# Mutating a minibinder against NusB

The binder covered a mostly helical surface of NusB, a bacterial transcription antitermination protein, where aromatic and aliphatic side chains lay between charged patches. It was a 72-residue minibinder that met this surface with two helices and an arginine-rich N-terminal tail. All structures and binding effects here were predicted by a model, and experiments might show something different.

Target sequence: MRAESKIRARALQLLYAWDVTDALSLQVIAAGFSNLAGRMSKVIAAAELLAGNVVADVDRLDAEIGSAADNWRLERIGAVERNILRLAVYELHVRAVPPRVAIDEAIQLAHWFAGSKAPGFVNGVLDTIARRMGRL

Starting binder: RRRRRRRRRALANSDEAQRFVLRMARDLKAEARAGGDGGISEASLRILVAVMKRFFPDRTTEELIRMIRAAQ

This is the structural model for those sequences.
């Protein structure tokens, strides 16, 4: 697994825990996960930074996702898919990677962490958002 | 907040939560084993239990710990 893909996977795990526990901050969650080997703590530090930027922008990200995925569908989206989409839409905005890379990495996360229908769903929502942003 | 209509979503989310937490446990174990030691830290375990408790409030902490430690 490439370092960037590992950072995204850990950011998703941080975001999911943050989202569903409601009471735990990203800092507390990241500190807990950093009790692994030293290499892991560097990945968690990068993942915490990435996840923190997503959380800071979450209302805007959710509005764009809801618009692209039909608002009633957003309420039915599982927390894993929702946080994959948040992460990917954030990456599209900051333009740190080409849009196809951001979308492909999100599809990979869906394959690794979500149900069998998630990759297709994630692909469709992100394609719509990226086209609306003029990135595709 | 928007979480007031969560009864139906909570049931679907519990299966998702279990799968996701057990995958996190496997990932953390794999990283520890690559570093020469195997096992989920107590701090990581508390976080994973907290996630599971949101969806399985009737399960004991000990039961949840058993499920997490048994993940391959």
């Amino acid at each position: 697994m490439r370092a960037e893909s590992k950072i995204r996977a850990r950011a998703l795990q941080l975001l999911y825990a943050w989202d569903v526990t409601d009471a735990l901050s990203l800092q507390v969650i990241a500190a807990g996960f950093s009790n692994l080997a030293g290499r892991m703590s560097k990945v968690i530090a990068a993942a915490e930074l990435l996840a923190g930027n997503v959380v800071a922008d979450v209302d805007r990200l959710d509005a764009e996702i809801g618009s692209a995925a039909d608002n009633w569908r957003l309420e039915r989206i599982g927390a894993v898919e929702r946080n994959i989409l948040r992460l990917a839409v954030y990456e599209l905005h900051v333009r740190a990677v080409p849009p196809r890379v951001a979308i492909d990495e999100a599809i990979q996360l869906a394959h690794w962490f979500a149900g069998s229908k998630a990759p297709g769903f994630v692909n469709g929502v992100l394609d719509t958002i990226a086209r609306r942003m003029g990135r595709l | 907040r928007r979480r007031r209509r969560r009864r139906r979503r909570a049931l679907a989310n519990s299966d998702e939560a279990q799968r996701f937490v057990l995958r996190m446990a496997r990932d953390l174990k794999a990283e520890a084993r690559a570093g020469g030691d195997g096992g989920i830290s107590e701090a990581s375990l508390r976080i994973l239990v907290a996630v599971m408790k949101r969806f399985f409030p009737d399960r004991t902490t000990e039961e949840l710990i058993r499920m997490i430690r048994a993940a391959q």

Each candidate was made from the best design so far, called the parent, and compared with it.

1. R3G removed the side chain of Arg3 in the binder's tail, which had only grazed target Asp22. The calculation disfavored it. Gly3 made no lasting contact, and binder Glu31 lost its packing against target Met40, but the local contacts offered little explanation.

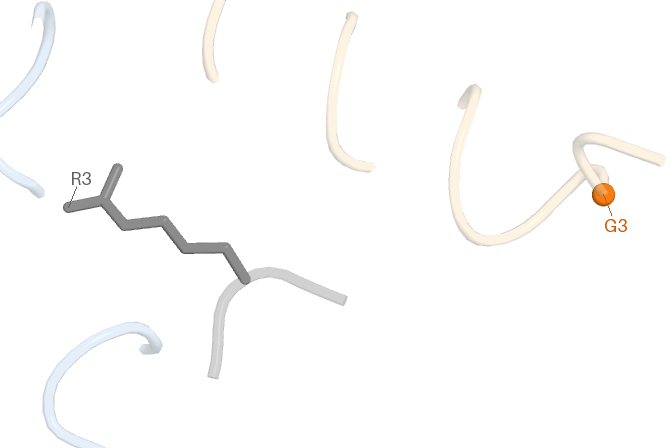
R3G, with the old binder laid onto the new pose, in the close-up colours of gray for the old side chain, orange for the new and blue for target residues (none near enough to draw here). In every panel, a dashed line is a polar contact in that particular model; the text follows the consensus of the predictions, so the two can differ.

2. E31L put leucine in place of a helix 1 glutamate that formed salt bridges with target Lys6 and Arg10 and lay against Met40. This candidate was disfavored. The binder shifted, and Leu31 touched target Ile44 instead, probably a poor trade for charge pairing at a basic patch.

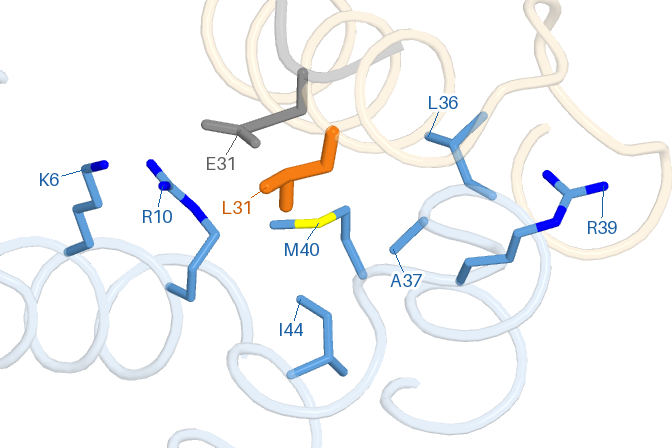
E31L with target residues including Lys6, Arg10, Met40 and Ile44.

3. S41Y placed an aromatic ring in a binder loop, where serine had lightly brushed target Gly32 and Asn35. It was strongly disfavored. Tyr41 found no steady partner, while binder Ala43 and Ser44 lost their packing on target Gly32 and Phe33, respectively. The bulky ring may have unsettled the start of helix 2.

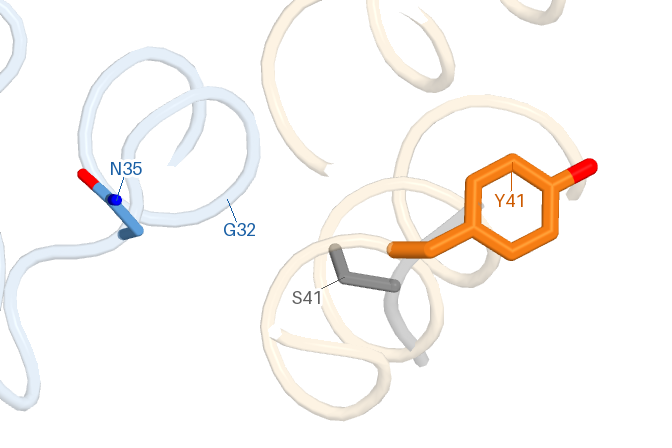
S41Y beside target Gly32 and Asn35.

4. M24N replaced a helix 1 methionine that rested against target Gln13 and Phe33. The calculation strongly disfavored the change. Asn24 kept Gln13 and hydrogen-bonded to it, but no longer reached Phe33. Nonpolar contact with that ring was probably worth more than the new bond.

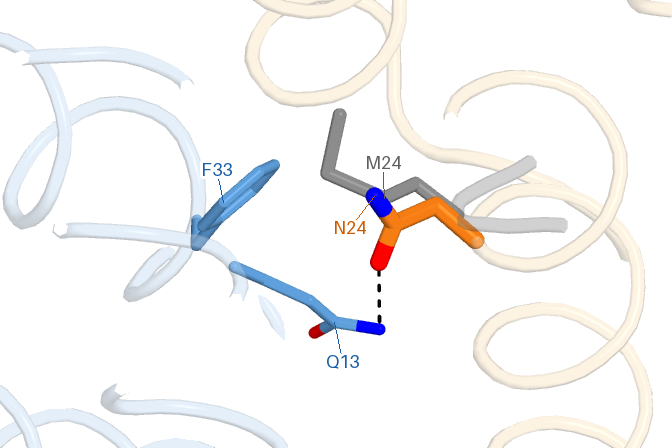
M24N with target Gln13 and Phe33.

5. S44N enlarged a helix 2 serine that hydrogen-bonded to the backbone of target Gly32 and touched Phe33. This mutation was strongly disfavored. Asn44 kept the hydrogen bond but lost Phe33, and binder Ala43 came away from Gly32. A larger polar group seemed ill suited to the space beside the ring.

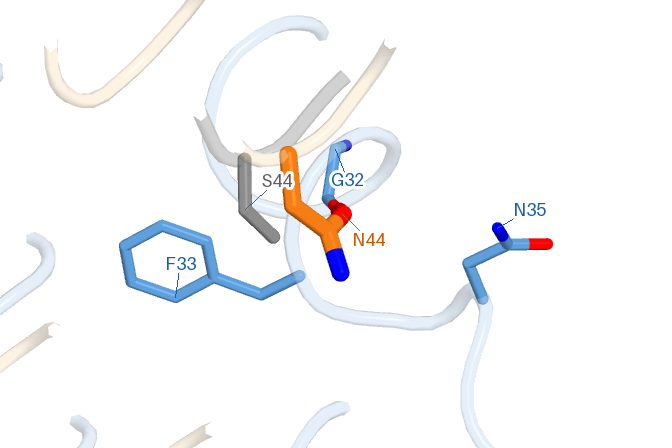
S44N near target Gly32, Phe33 and Asn35.

6. I47L moved the branch point of a helix 2 side chain that packed against target Ile29, Gly32 and Phe33. The calculation disfavored it. Leu47 kept those partners, but binder Ala43, Ser44 and Val51 lost their packing on target Gly32, Phe33 and Tyr16, respectively. Even an isomer apparently changed how the neighboring residues sat.

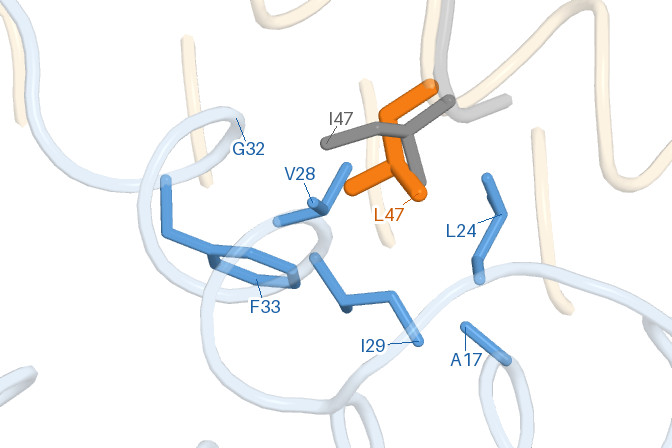
I47L with target residues including Ile29, Gly32 and Phe33.

7. F20L exchanged a ring for a smaller aliphatic group in helix 1, where Phe20 nestled among target Leu12, Gln13, Tyr16, Val80 and Phe113. The candidate was strongly disfavored. The binder could no longer be placed reliably, suggesting that the ring had anchored it in this largely hydrophobic pocket.

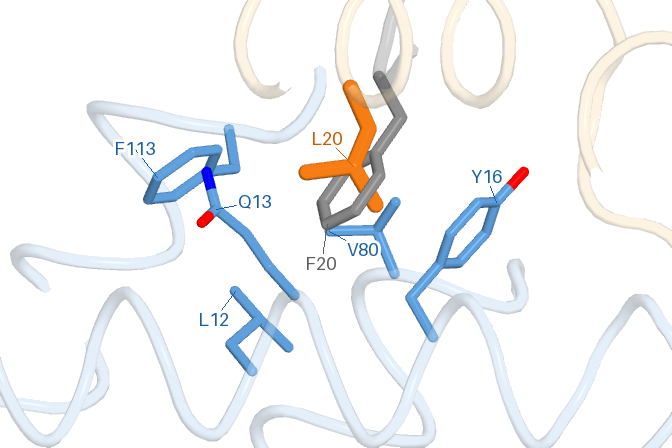
F20L with target Leu12, Gln13, Tyr16, Val80 and Phe113.

8. E31W and I47T changed both the glutamate paired with target Lys6 and Arg10 and the isoleucine lying on target Ile29, Gly32 and Phe33. Together they were strongly disfavored. In a shifted pose, Trp31 leaned on target Arg10, Met40 and Ile44 without salt bridges, while Thr47 touched target Leu24 and Ile29. Lost charge pairing, lost Phe33 packing or both could have been responsible.

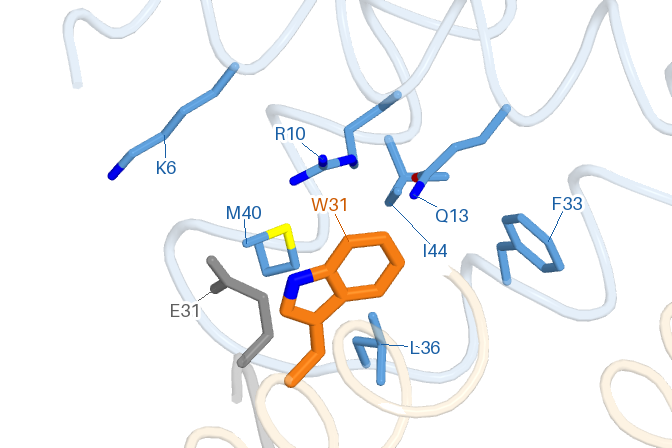
E31W with target residues including Lys6, Arg10, Met40 and Ile44.

9. R3M swapped the tail arginine that skimmed target Asp22 for a long, uncharged side chain. The calculation showed no real preference, and the parent was kept. Met3 had no steady partner, and binder Glu31 lost its salt bridge to target Lys6, hinting that this bridge was dispensable.

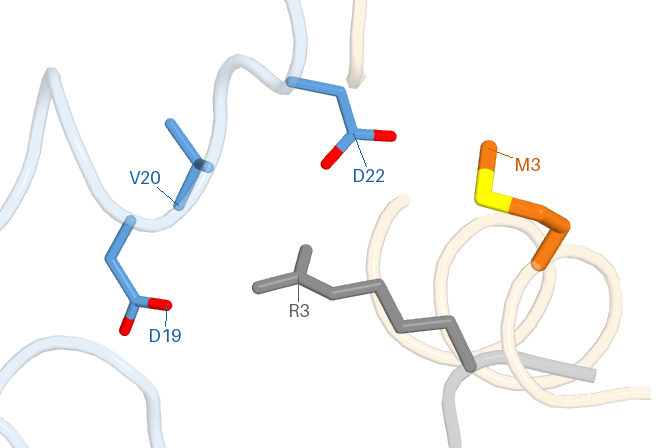
R3M near target Asp19, Val20 and Asp22.

10. E16G and F20R both altered helix 1, where Glu16 touched target Val80 near the like-charged Glu81, and Phe20 filled the pocket lined by target Tyr16 and Phe113. The pair was strongly disfavored. No dependable pose emerged. Burying a charge is usually costly and glycine tends to loosen helices, so either mutation could have contributed.

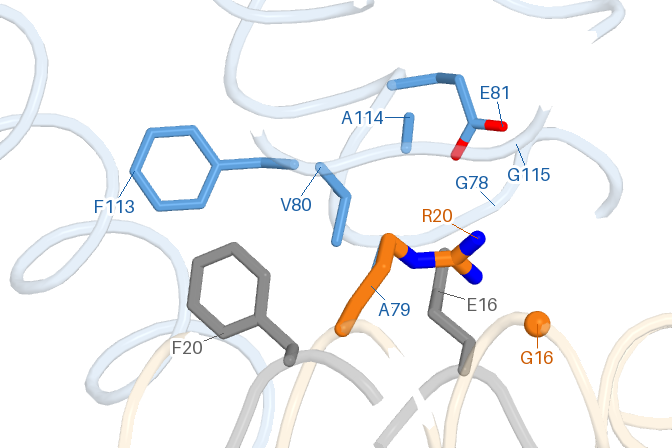
E16G and F20R with target residues including Val80, Glu81 and Phe113.

11. R54W replaced a helix 2 arginine that lay against target Thr21. The calculation strongly disfavored it. The binder's position became uncertain, leaving no trustworthy contacts to explain the result, although a rigid ring may fit poorly where a flexible chain had been.

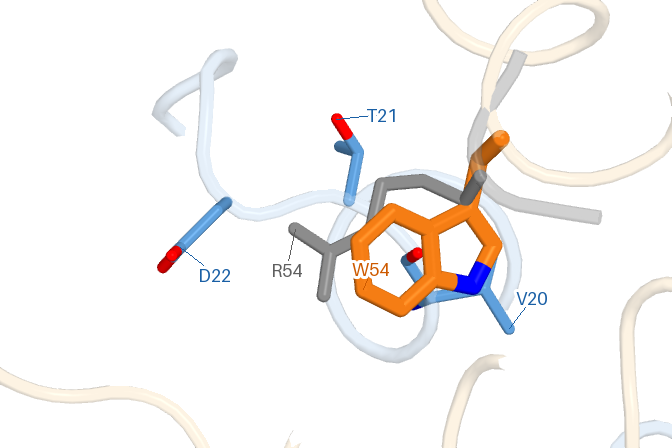
R54W beside target Val20, Thr21 and Asp22.

12. R3G and E31D removed the tail side chain near target Asp22 and shortened the acid that paired with target Lys6 and Arg10. This combination was favored and became the parent. Gly3 had no steady contact, Asp31 kept only the Arg10 salt bridge, and binder Ser44 lost its packing on target Phe33. Since R3G alone had been disfavored, the gain pointed to E31D, at least alongside Gly3, though the contacts did not reveal why.

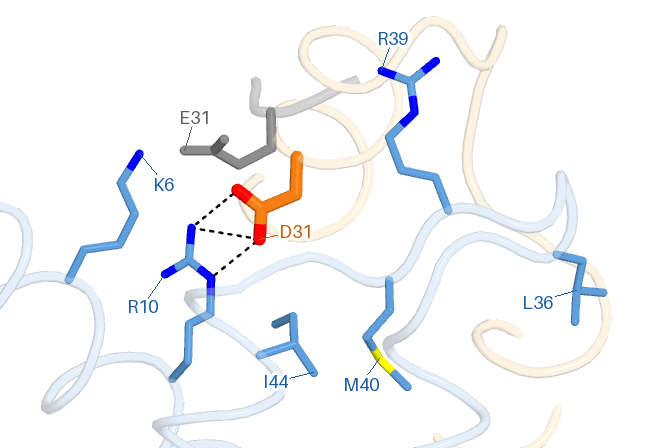
E31D with target residues including Lys6, Arg10 and Met40.

13. A43L enlarged a helix 2 alanine that only just reached target Gly32. It was disfavored by the calculation. Leu43 packed against target Ala31 and Gly32, and binder Ile47 gained target Leu24. Despite the added contact, leucine may have been too bulky where the helices approached closely.

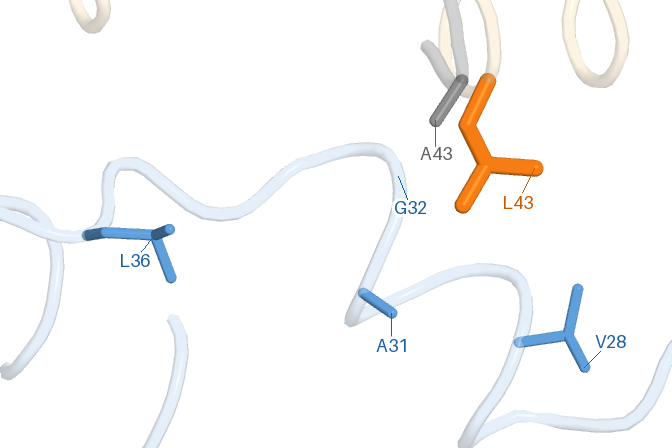
A43L with target Val28, Ala31, Gly32 and Leu36.

14. R1G and D27M replaced a tail arginine with no steady partner and a helix 1 aspartate that formed a salt bridge with target Arg10 and a hydrogen bond with Gln13. The calculation disfavored the pair. Met27 rested on target Gln13 and Phe113, binder Leu48 gained target Phe33, and Gly1 remained free. Losing the polar bonds was a plausible cause, but neither mutation was tested alone.

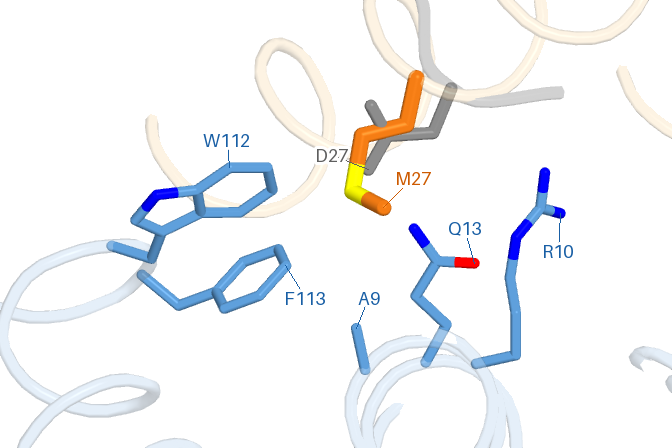
D27M with target residues including Arg10, Gln13 and Phe113.

15. L28A trimmed a helix 1 leucine that touched target Phe33. The calculation favored it, and it was carried forward with R3G and E31D. Ala28 still reached Phe33, and binder Ser44 and Leu48 regained their contact with it. The smaller side chain perhaps let both helices settle around the ring.

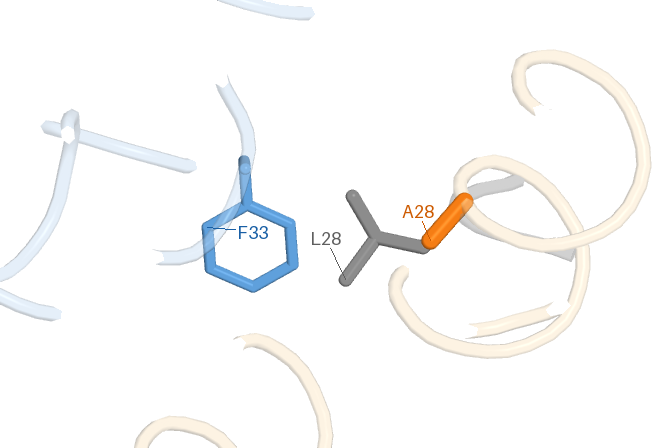
L28A beside target Phe33.

16. A43L was tried on the new parent, in which Ala43 sat against target Gly32. Here it was strongly disfavored. Leu43 again touched target Ala31 and Gly32, while binder Arg54 lost target Thr21. Bulk at one end of helix 2 may have disturbed the seating of the other.

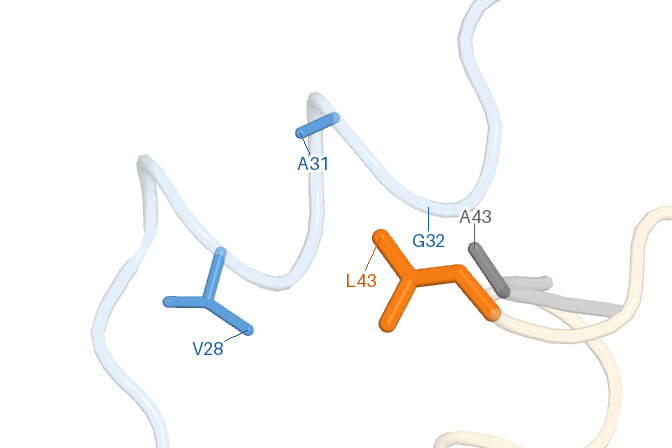
A43L with target Val28, Ala31 and Gly32.

17. S44M introduced a long, nonpolar side chain where serine hydrogen-bonded to the backbone of target Gly32 and touched Phe33. This candidate was favored and replaced the parent. Met44 packed on Gly32 and Phe33 as the pose shifted. Binder Arg7 gained a salt bridge to target Asp22, and binder Asp31 and Arg33 formed backbone hydrogen bonds with target Ala37 and Asn35, respectively. Meanwhile, binder Ala43 left Gly32, and binder Ile47 and Leu48 left Phe33. Unlike asparagine, methionine kept contact with the ring, which may have helped, as may the new polar bonds.

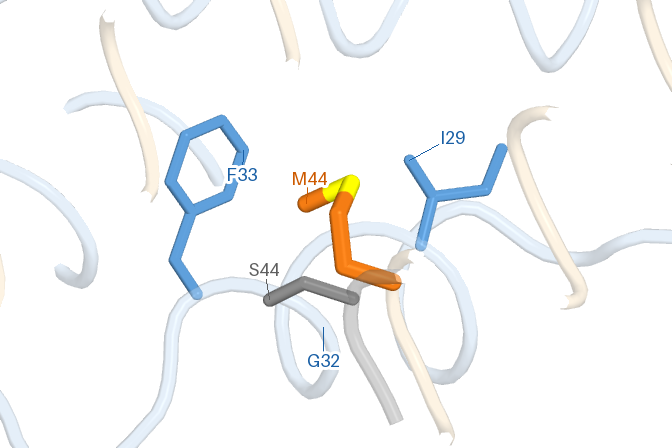
S44M with target Ile29, Gly32 and Phe33.

Candidate 17 was the best design overall. It carried R3G, L28A, E31D and S44M, was strongly favored over the starting binder, and had a confidently predicted interface.

Final binder: RRGRRRRRRALANSDEAQRFVLRMARDAKADARAGGDGGISEAMLRILVAVMKRFFPDRTTEELIRMIRAAQ

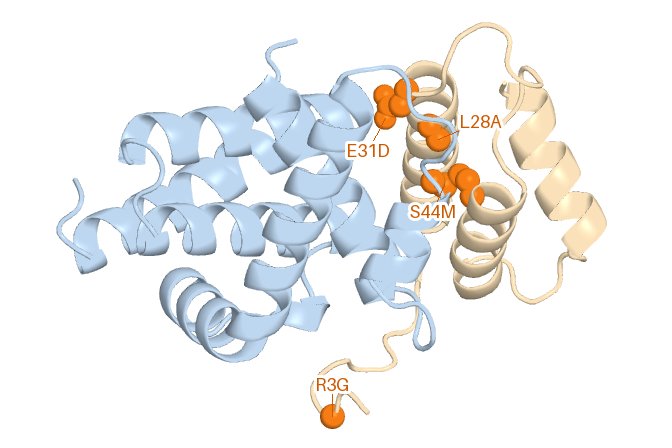
The final complex, with the target pale blue, the binder pale orange and the side chains that differ from the start as orange spheres.

Against NusB, the predictions favored a hydrophobic center with polar edges. On binder helix 1, that meant Phe20 in the pocket around target Tyr16 and Phe113, with nonpolar Met24 and a small Ala28 against target Phe33. Acids at binder positions 27 and 31 suited target Arg10, with aspartate preferred at 31 in the background tested. On helix 2, the predictions favored a small residue at 43, methionine at 44 over target Gly32 and Phe33, isoleucine at 47 against target Ile29, and arginine at 54 beside target Thr21. Binder Val51 and Phe55 covered target Val20 but were never varied.

The changes to avoid, by these predictions, were removing the binder's ring at 20, placing asparagine at 24 or 44, making 31 hydrophobic, and adding bulky side chains at 41, 43 or 54. Extra contact at a mutated residue was not enough by itself, and the fit of the whole binder appeared to matter more.